Biochemist: The target is the RHS repeat domain-containing protein from Cronobacter, and the binder is a nanobody. Numbering is sequential along each chain.
Target sequence: MSATTWQYEYNARGDVVALTDPKGGVTRFEWNEQGDLVQQTDALNNTHRFWWNERGQLVRDEDCSGNQS
Starting nanobody: QVQLQESGGGLVQAGGSLRLSCAASERTLSSLSVGWFRQAPGREREFLAQISWSDGSTYYAESVKDRTTISRDNAKNTVYLEMNNLNADDTGIYFCAATYAPGVTPEKLYLYWGQGTQVTVSS

In silico complex, binder last:
């Protein structure tokens, strides 16, 4: 398998739900019914969550790291 | 929260160059990638270039890669876009934007946006 290619996966609406980098690391994206990005999780399970108002403006960005001891 | 402000737009003659700046108000850019988009009248926003803050990796849209450079200045918390050999099709509003996902080009994956700076190319 070549490690030089970025790979995108899409939902039925055409929004990106996963991105695989050339080294095989996967970032995942979750979307609400309005088409706004609500969560992103990187290959190390570090998660950002996002909240949007009715005008489509970002009102909250929250970092929820999946740390281990 | 990240606030972005573009500057450096204006009237440019065909064949000339643009040099735009994107100043960030937040010091935590290390987890972000910054990209530039443009929007011509009546068209959708078009990805131009991205730079990852942490390692300086760049990615360029194929349509502009031969004449475009994105760079950063960590001390000034600023990202720059230079584009040469401009033509009328380069007229539009140029936006900088930030994302946590390096290597991404879809505008919906960019979370923080500047207000835009107008570039007008005259022939």
């Amino acid at each position: 398998m070549s490690a030089t290619t970025w790979q995108y996966e899409y939902n039925a609406r055409g929004d990106v739900v996963a991105l695989t980098d050339p080294k095989g690391g996967v970032t995942r994206f979750e979307w609400n019914e309005q088409g706004d990005l609500v969560q992103q999780t990187d290959a190390l399970n570090n998660t950002h969550r996002f909240w949007w108002n009715e005008r489509g403006q970002l009102v909250r960005d929250e970092d929820c790291s999946g740390n281990q001891s | 929260q990240v606030q972005l402000q573009e500057s450096g737009g204006g009237l440019v003659q065909a064949g000339g160059s643009l040099r735009l700046s994107c100043a960030a108000s937040e010091r935590t850019l290390s987890s972000l990638s910054v990209g530039w988009f443009r929007q011509a009248p009546g068209r959708e926003r078009e990805f131009l270039a991205q730079i990852s803050w942490s390692d300086g990796s760049t990615y360029y849209a194929e349509s502009v890669k031969d004449r475009t450079t994105i760079s950063r200045d960590n001390a000034k918390n600023t990202v720059y876009l230079e584009m040469n050999n401009l033509n009328a099709d380069d007229t539009g509003i140029y936006f900088c934007a930030a994302t946590y996902a390096p290597g991404v080009t879809p505008e919906k994956l960019y979370l923080y946006w500047g207000q835009g700076t107008q570039v007008t190319v005259s022939s």
Every structure and every binding effect discussed here is computed, not measured. The first variant carries Y to K at position 100, in CDR3. What does swapping an aromatic ring for a positive charge do?

Structural biologist: Predicted affinity stays about level, so the starting design remains the baseline. There, Y100 packs on the target's H48, F50 and D61, hydrogen-bonds to D61, and makes a backbone hydrogen bond to Q40. K100 keeps the backbone bond and the packing on H48 and F50, and forms salt bridges with D61 and D63. The new charge pairing probably offsets what the ring gave up.

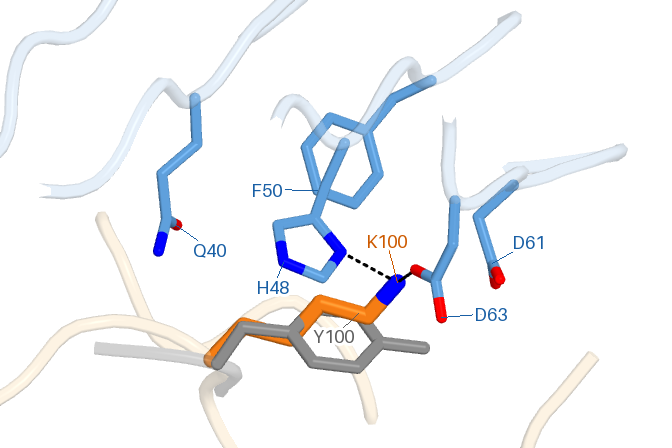
Y100K, with the old side chain in gray, the new one in orange and target residues Q40, H48, F50, D61 and D63 in blue. In every panel, a dashed line is a polar contact in that particular model; some don't hold up in repeat predictions, and the text doesn't count them.

Biochemist: Next come two CDR3 mutations together, G to S at position 103 and L to W at position 109.

Structural biologist: This pair is predicted to impair binding, and the baseline stands. In the baseline, G103 makes a backbone hydrogen bond to the target's Y8, while L109 sits among V16, F29 and W31, a greasy patch. The model can't place either new residue reliably, so no replacement contacts can be read. Tryptophan is much bulkier than leucine and may crowd that patch, but the two changes came together and the blame can't be divided.

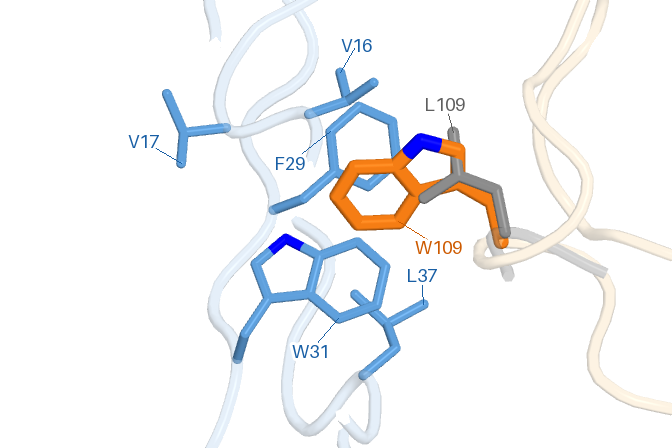
L109W, laid onto the earlier design's pose, near target residues V16, V17, F29, W31 and L37.

Biochemist: Now L to M at position 111, also in CDR3. Both side chains are hydrophobic and similar in size.

Structural biologist: The calculation sees no real difference, and the baseline is kept. L111 packs on the target's F50 and W52; M111 holds both and also reaches L37. The extra contact brings no predicted gain, perhaps because one greasy side chain is simply standing in for another.

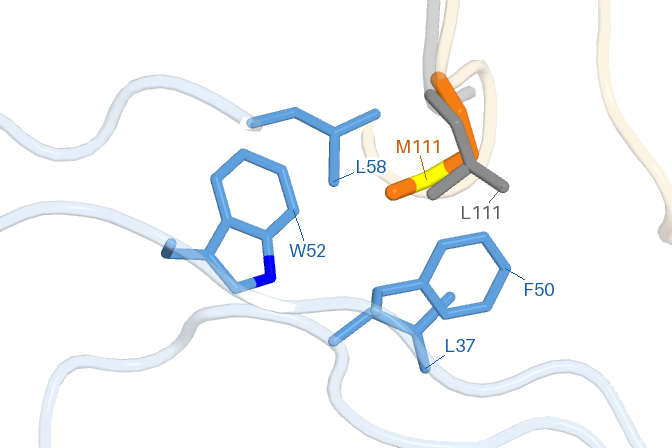
L111M, with target residues L37, F50, W52 and L58.

Biochemist: P to V at position 102, in the same loop, trades a rigid residue for a more flexible one.

Structural biologist: In silico the two are on a par, so the baseline doesn't change. P102 only grazes the target's W6 and L19, and V102 does the same. A residue with so little contact has little to lose, which likely explains the flat result.

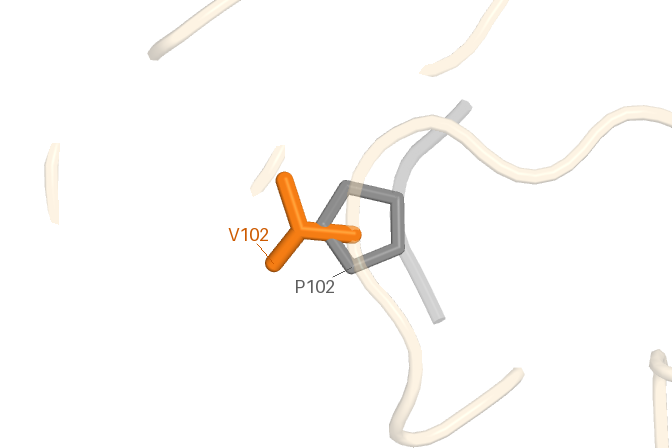
P102V, where no target residue is close enough to be drawn.

Biochemist: The next variant returns to two earlier positions at once: Y to N at position 100 and L to E at position 111.

Structural biologist: It underperforms the baseline in silico and is dropped. The baseline's Y100 packs on H48, F50 and D61 and bonds to D61 and Q40, while L111 covers F50 and W52. Neither N100 nor E111 is placed with confidence. Putting a charged glutamate against two aromatic rings is a likely cost, though the pairing leaves each mutation's share unknown.

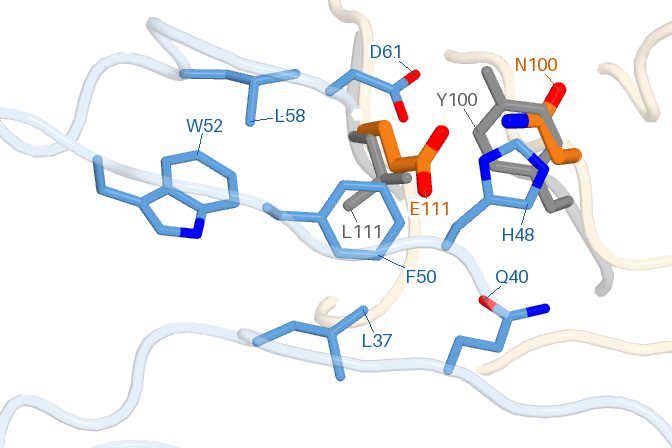
Y100N and L111E, laid onto the earlier design's pose, with target residues L37, Q40, H48, F50, W52, L58 and D61.

Biochemist: Position 111 again, this time alone: L to Y, which brings an aromatic ring and a hydroxyl.

Structural biologist: The calculation disfavors it, and L111 stays in the baseline. Leucine's packing on F50 and W52 isn't replaced by anything the model shows with confidence. Since methionine is tolerated here, the larger, more polar tyrosine may be a poor fit for the space leucine fills.

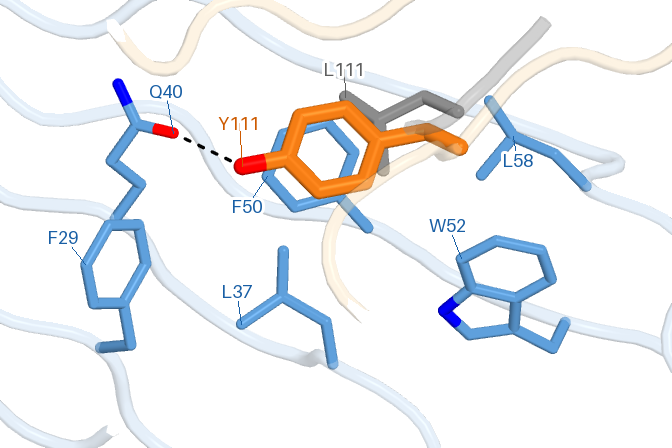
L111Y, with target residues F29, L37, Q40, F50, W52 and L58.

Biochemist: V to L at position 104, in the middle of CDR3, adds just one carbon.

Structural biologist: This one is predicted to improve binding, and V104L becomes part of the new baseline. V104 lies only at the edge of the target's Y8, L19 and F29. With L104, the residue's backbone hydrogen-bonds to Y8. Elsewhere, Y59 in CDR2 bonds to W6, and P102 packs on W6 and T27, although Y100 loses its contacts with D61. The larger hydrophobic side chain may help settle the loop here, since the gains are spread around it.

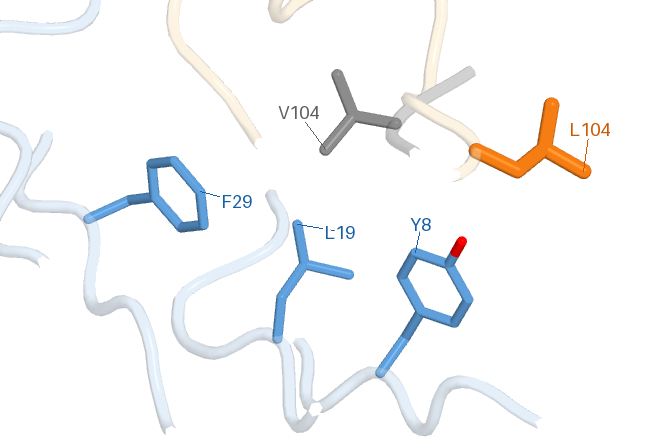
V104L, with target residues Y8, L19 and F29.

Biochemist: On that baseline, the next variant pairs Y to H at position 100 with K to R at position 108, both in CDR3.

Structural biologist: Predicted affinity holds steady, and the pair isn't carried forward. H100 retains Y100's backbone bond to Q40 and its packing on H48 and F50. R108 still packs on W31 and bonds to the backbone of G35, but K108's salt bridge with D15 is gone. The contacts don't explain why that loss costs nothing overall.

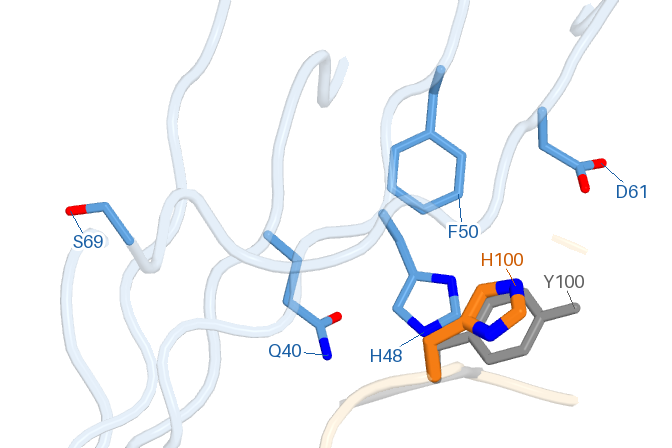
Y100H, with target residues Q40, H48, F50, D61 and S69.

Biochemist: K to R at position 108 appears again, now joined by L to N at position 111.

Structural biologist: A large predicted loss, so the baseline is untouched. K108 pairs with D15 and packs on W31, while L111 packs on L37, F50 and W52; neither replacement is reliably placed. The same arginine was neutral beside H100, so polar asparagine in a greasy site is the likelier problem, though this variant doesn't isolate it.

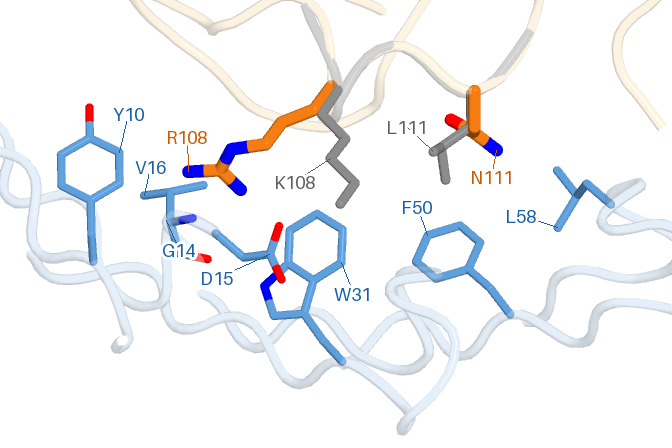
K108R and L111N, laid onto the earlier design's pose, with target residues Y10, G14, D15, V16, W31, F50 and L58.

Biochemist: Now two neighbors change together: P to F at position 102 and G to L at position 103.

Structural biologist: The calculation strongly disfavors the pair, and the baseline holds. P102 packs on W6 and T27 in this baseline, and G103 only skims W6. Both new side chains are much larger, and neither is modelled with confidence. Added bulk at two adjacent sites may disturb the loop, but which site matters more can't be told.

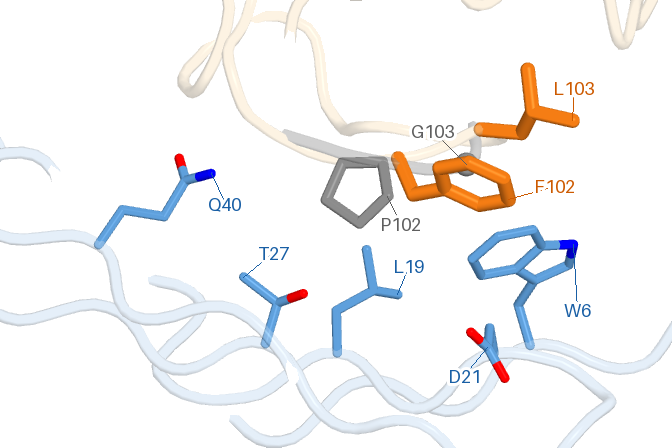
P102F and G103L, with target residues W6, L19, D21, T27 and Q40.

Biochemist: The next pair spans two loops: Y to P at position 59, in CDR2, and L to I at position 109, in CDR3.

Structural biologist: It outperforms the baseline in silico, and both mutations are carried forward. Y59 gives up its hydrogen bond to W6, and P59 has no steady contact with the target. I109 keeps all of L109's packing on V16, F29, W31 and L37, as one hydrophobic side chain replacing another of equal size. Y100 regains its packing and hydrogen bond with D61, and P106 packs on V16. Neither mutation can claim the gain alone.

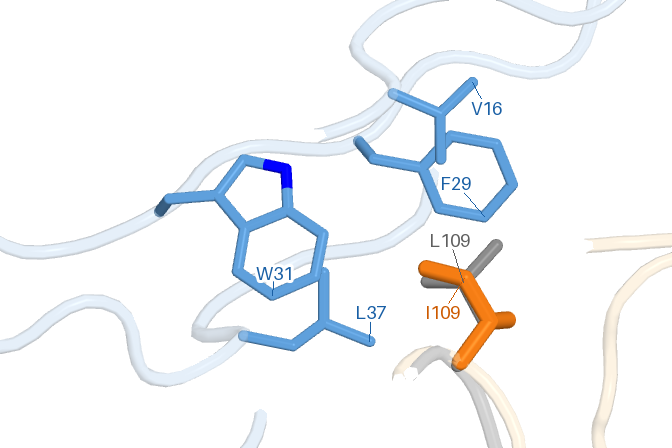
L109I, with target residues V16, F29, W31 and L37.

Biochemist: Two aromatic swaps follow: Y to W at position 100 and L to F at position 111.

Structural biologist: Predicted affinity decreases sharply, and the variant is set aside. Y100 was back to touching H48, F50 and D61, with L111 on L37, F50, W52 and L58. The model can't settle either replacement. Extra aromatic bulk may be too much for this stretch, but the two effects are entangled.

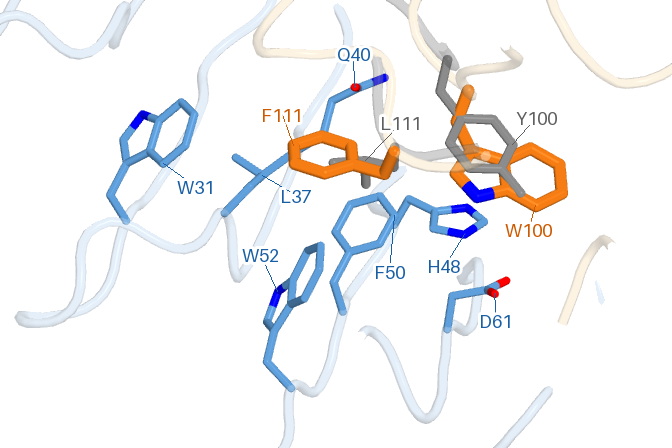
Y100W and L111F, with target residues W31, L37, Q40, H48, F50, W52 and D61.

Biochemist: Position 100 on its own again, Y to S, leaves a hydroxyl but removes the ring.

Structural biologist: It is predicted to impair binding, and Y100 stays. S100 keeps a hydrogen bond to Q40 but loses the packing on H48, F50 and D61, along with the bond to D61. Serine is probably too small to cover the surface that tyrosine covers.

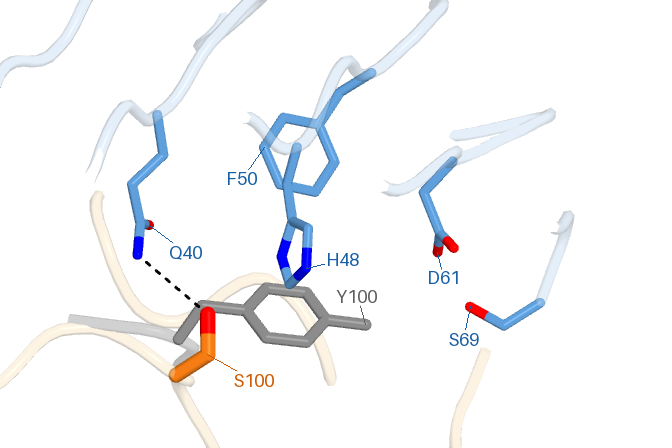
Y100S, with target residues Q40, H48, F50, D61 and S69.

Biochemist: The next variant shrinks one site and enlarges another: P to A at position 102 with L to W at position 111.

Structural biologist: Again a large predicted loss, with no change to the baseline. P102 packs on L19 and T27, and L111 on L37, F50, W52 and L58; neither new residue is confidently placed. Tryptophan's size is a plausible culprit at position 111, but the alanine isn't cleared.

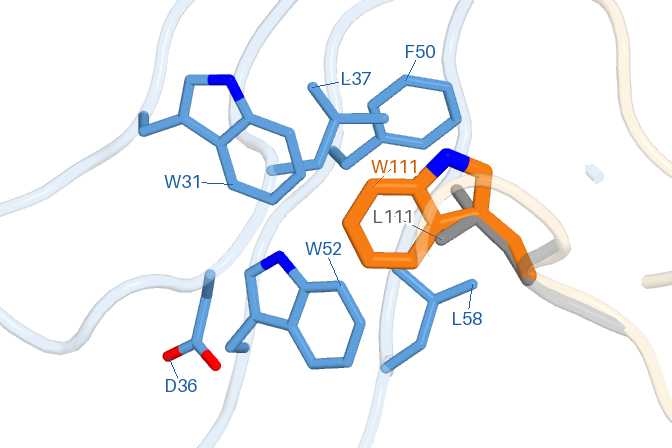
L111W, laid onto the earlier design's pose, with target residues W31, D36, L37, F50, W52 and L58.

Biochemist: Y to V at position 100 now comes with L to N at position 111.

Structural biologist: This variant falls far below the baseline in silico and goes no further. Y100's packing and its bond to D61, and L111's greasy contacts, have no dependable substitutes in the model. Valine can't form a side-chain hydrogen bond and asparagine is polar where the target is hydrophobic, so either could hurt.

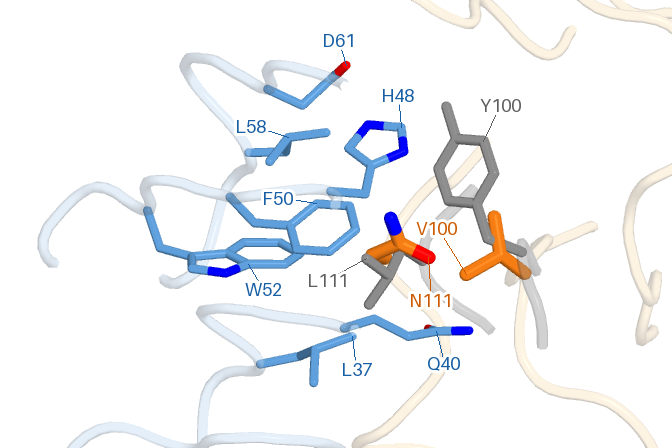
Y100V and L111N, with target residues L37, Q40, H48, F50, W52, L58 and D61.

Biochemist: Position 59 comes up again, P to Y, this time with A to T at position 101 in CDR3.

Structural biologist: The pair brings a large predicted gain and sets a new baseline. P59 had no steady contact, whereas Y59 packs on W6. T101 keeps A101's packing on F29 and adds a hydrogen bond to Q40, and L104 now packs on W6. Against that, Y100 loses its backbone bond to Q40, and P102 its packing on T27. Threonine's hydroxyl, which alanine lacks, may help, but the credit is shared with Y59.

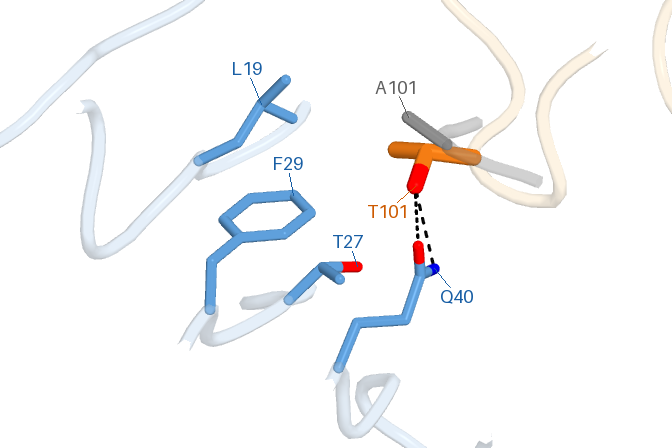
A101T, with target residues L19, T27, F29 and Q40.

Biochemist: Last, T to S at position 101 is combined with Y to D at position 112, near the end of CDR3.

Structural biologist: Predicted affinity drops by a wide margin, and the baseline survives. S101 still packs on F29 but loses the bond to Q40. Y112 had packed on L58 and bonded to D61; D112 instead sets a negative charge near D61's own. Y100 also lets go of D61, while Q1 picks up contacts with L58 and D61. Repulsion between the two acids is a likely factor, though the serine may contribute.

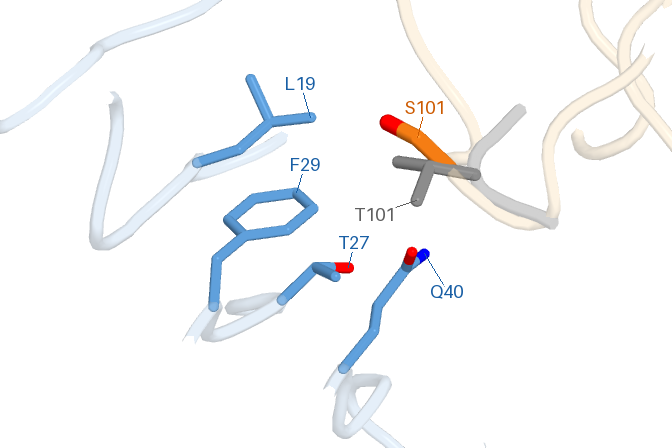
T101S, with target residues L19, T27, F29 and Q40.

Biochemist: Which sequence comes out on top, and how does it differ from the start?

Structural biologist: The best design is the baseline from the Y59 and T101 variant. It differs from the start by A101T, V104L and L109I, since position 59 is tyrosine again, and it is predicted to bind far better than the start.
Final nanobody: QVQLQESGGGLVQAGGSLRLSCAASERTLSSLSVGWFRQAPGREREFLAQISWSDGSTYYAESVKDRTTISRDNAKNTVYLEMNNLNADDTGIYFCAATYTPGLTPEKIYLYWGQGTQVTVSS

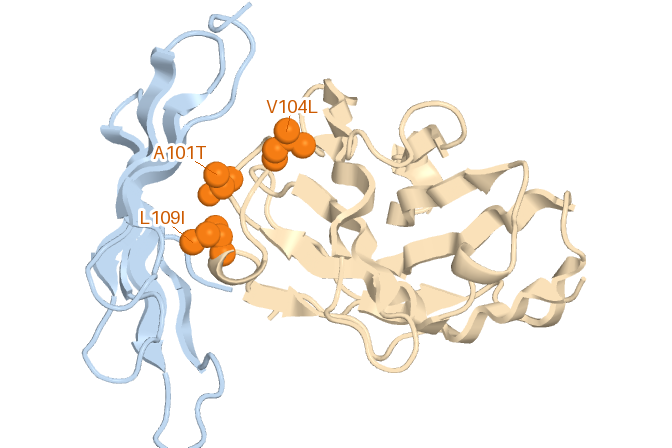
The whole final complex, with the target in pale blue, the binder in pale orange and the side chains that differ from the start as orange spheres.

Biochemist: So what does this target want from a binder?

Structural biologist: The predictions favor a CDR3 that matches greasy side chains to the target's hydrophobic strands and polar or charged ones to its acids. Position 111 wants a mid-sized, flexible hydrophobic residue over F50 and W52: leucine or methionine serves, tyrosine alone is worse, and E, N, F and W all appear in losing pairs. Position 109 suits leucine or isoleucine against V16, F29 and W31, while tryptophan is suspect. Leucine at 104 is the one gain credited to a single mutation.

Position 100 needs reach. Tyrosine works beside H48, F50 and D61, lysine matches it, and histidine holds level alongside K108R, but serine falls short. At 112, tyrosine meets L58 and D61, and an acid there is best avoided. K108 pairs with D15, yet arginine's effect depends on its partner mutation.

The rest is less certain. Threonine at 101 and tyrosine at 59 look good together, but proline at 59 also sat in an improving pair. Position 102 tolerates valine, and bulk at 102 and 103 together is disfavored.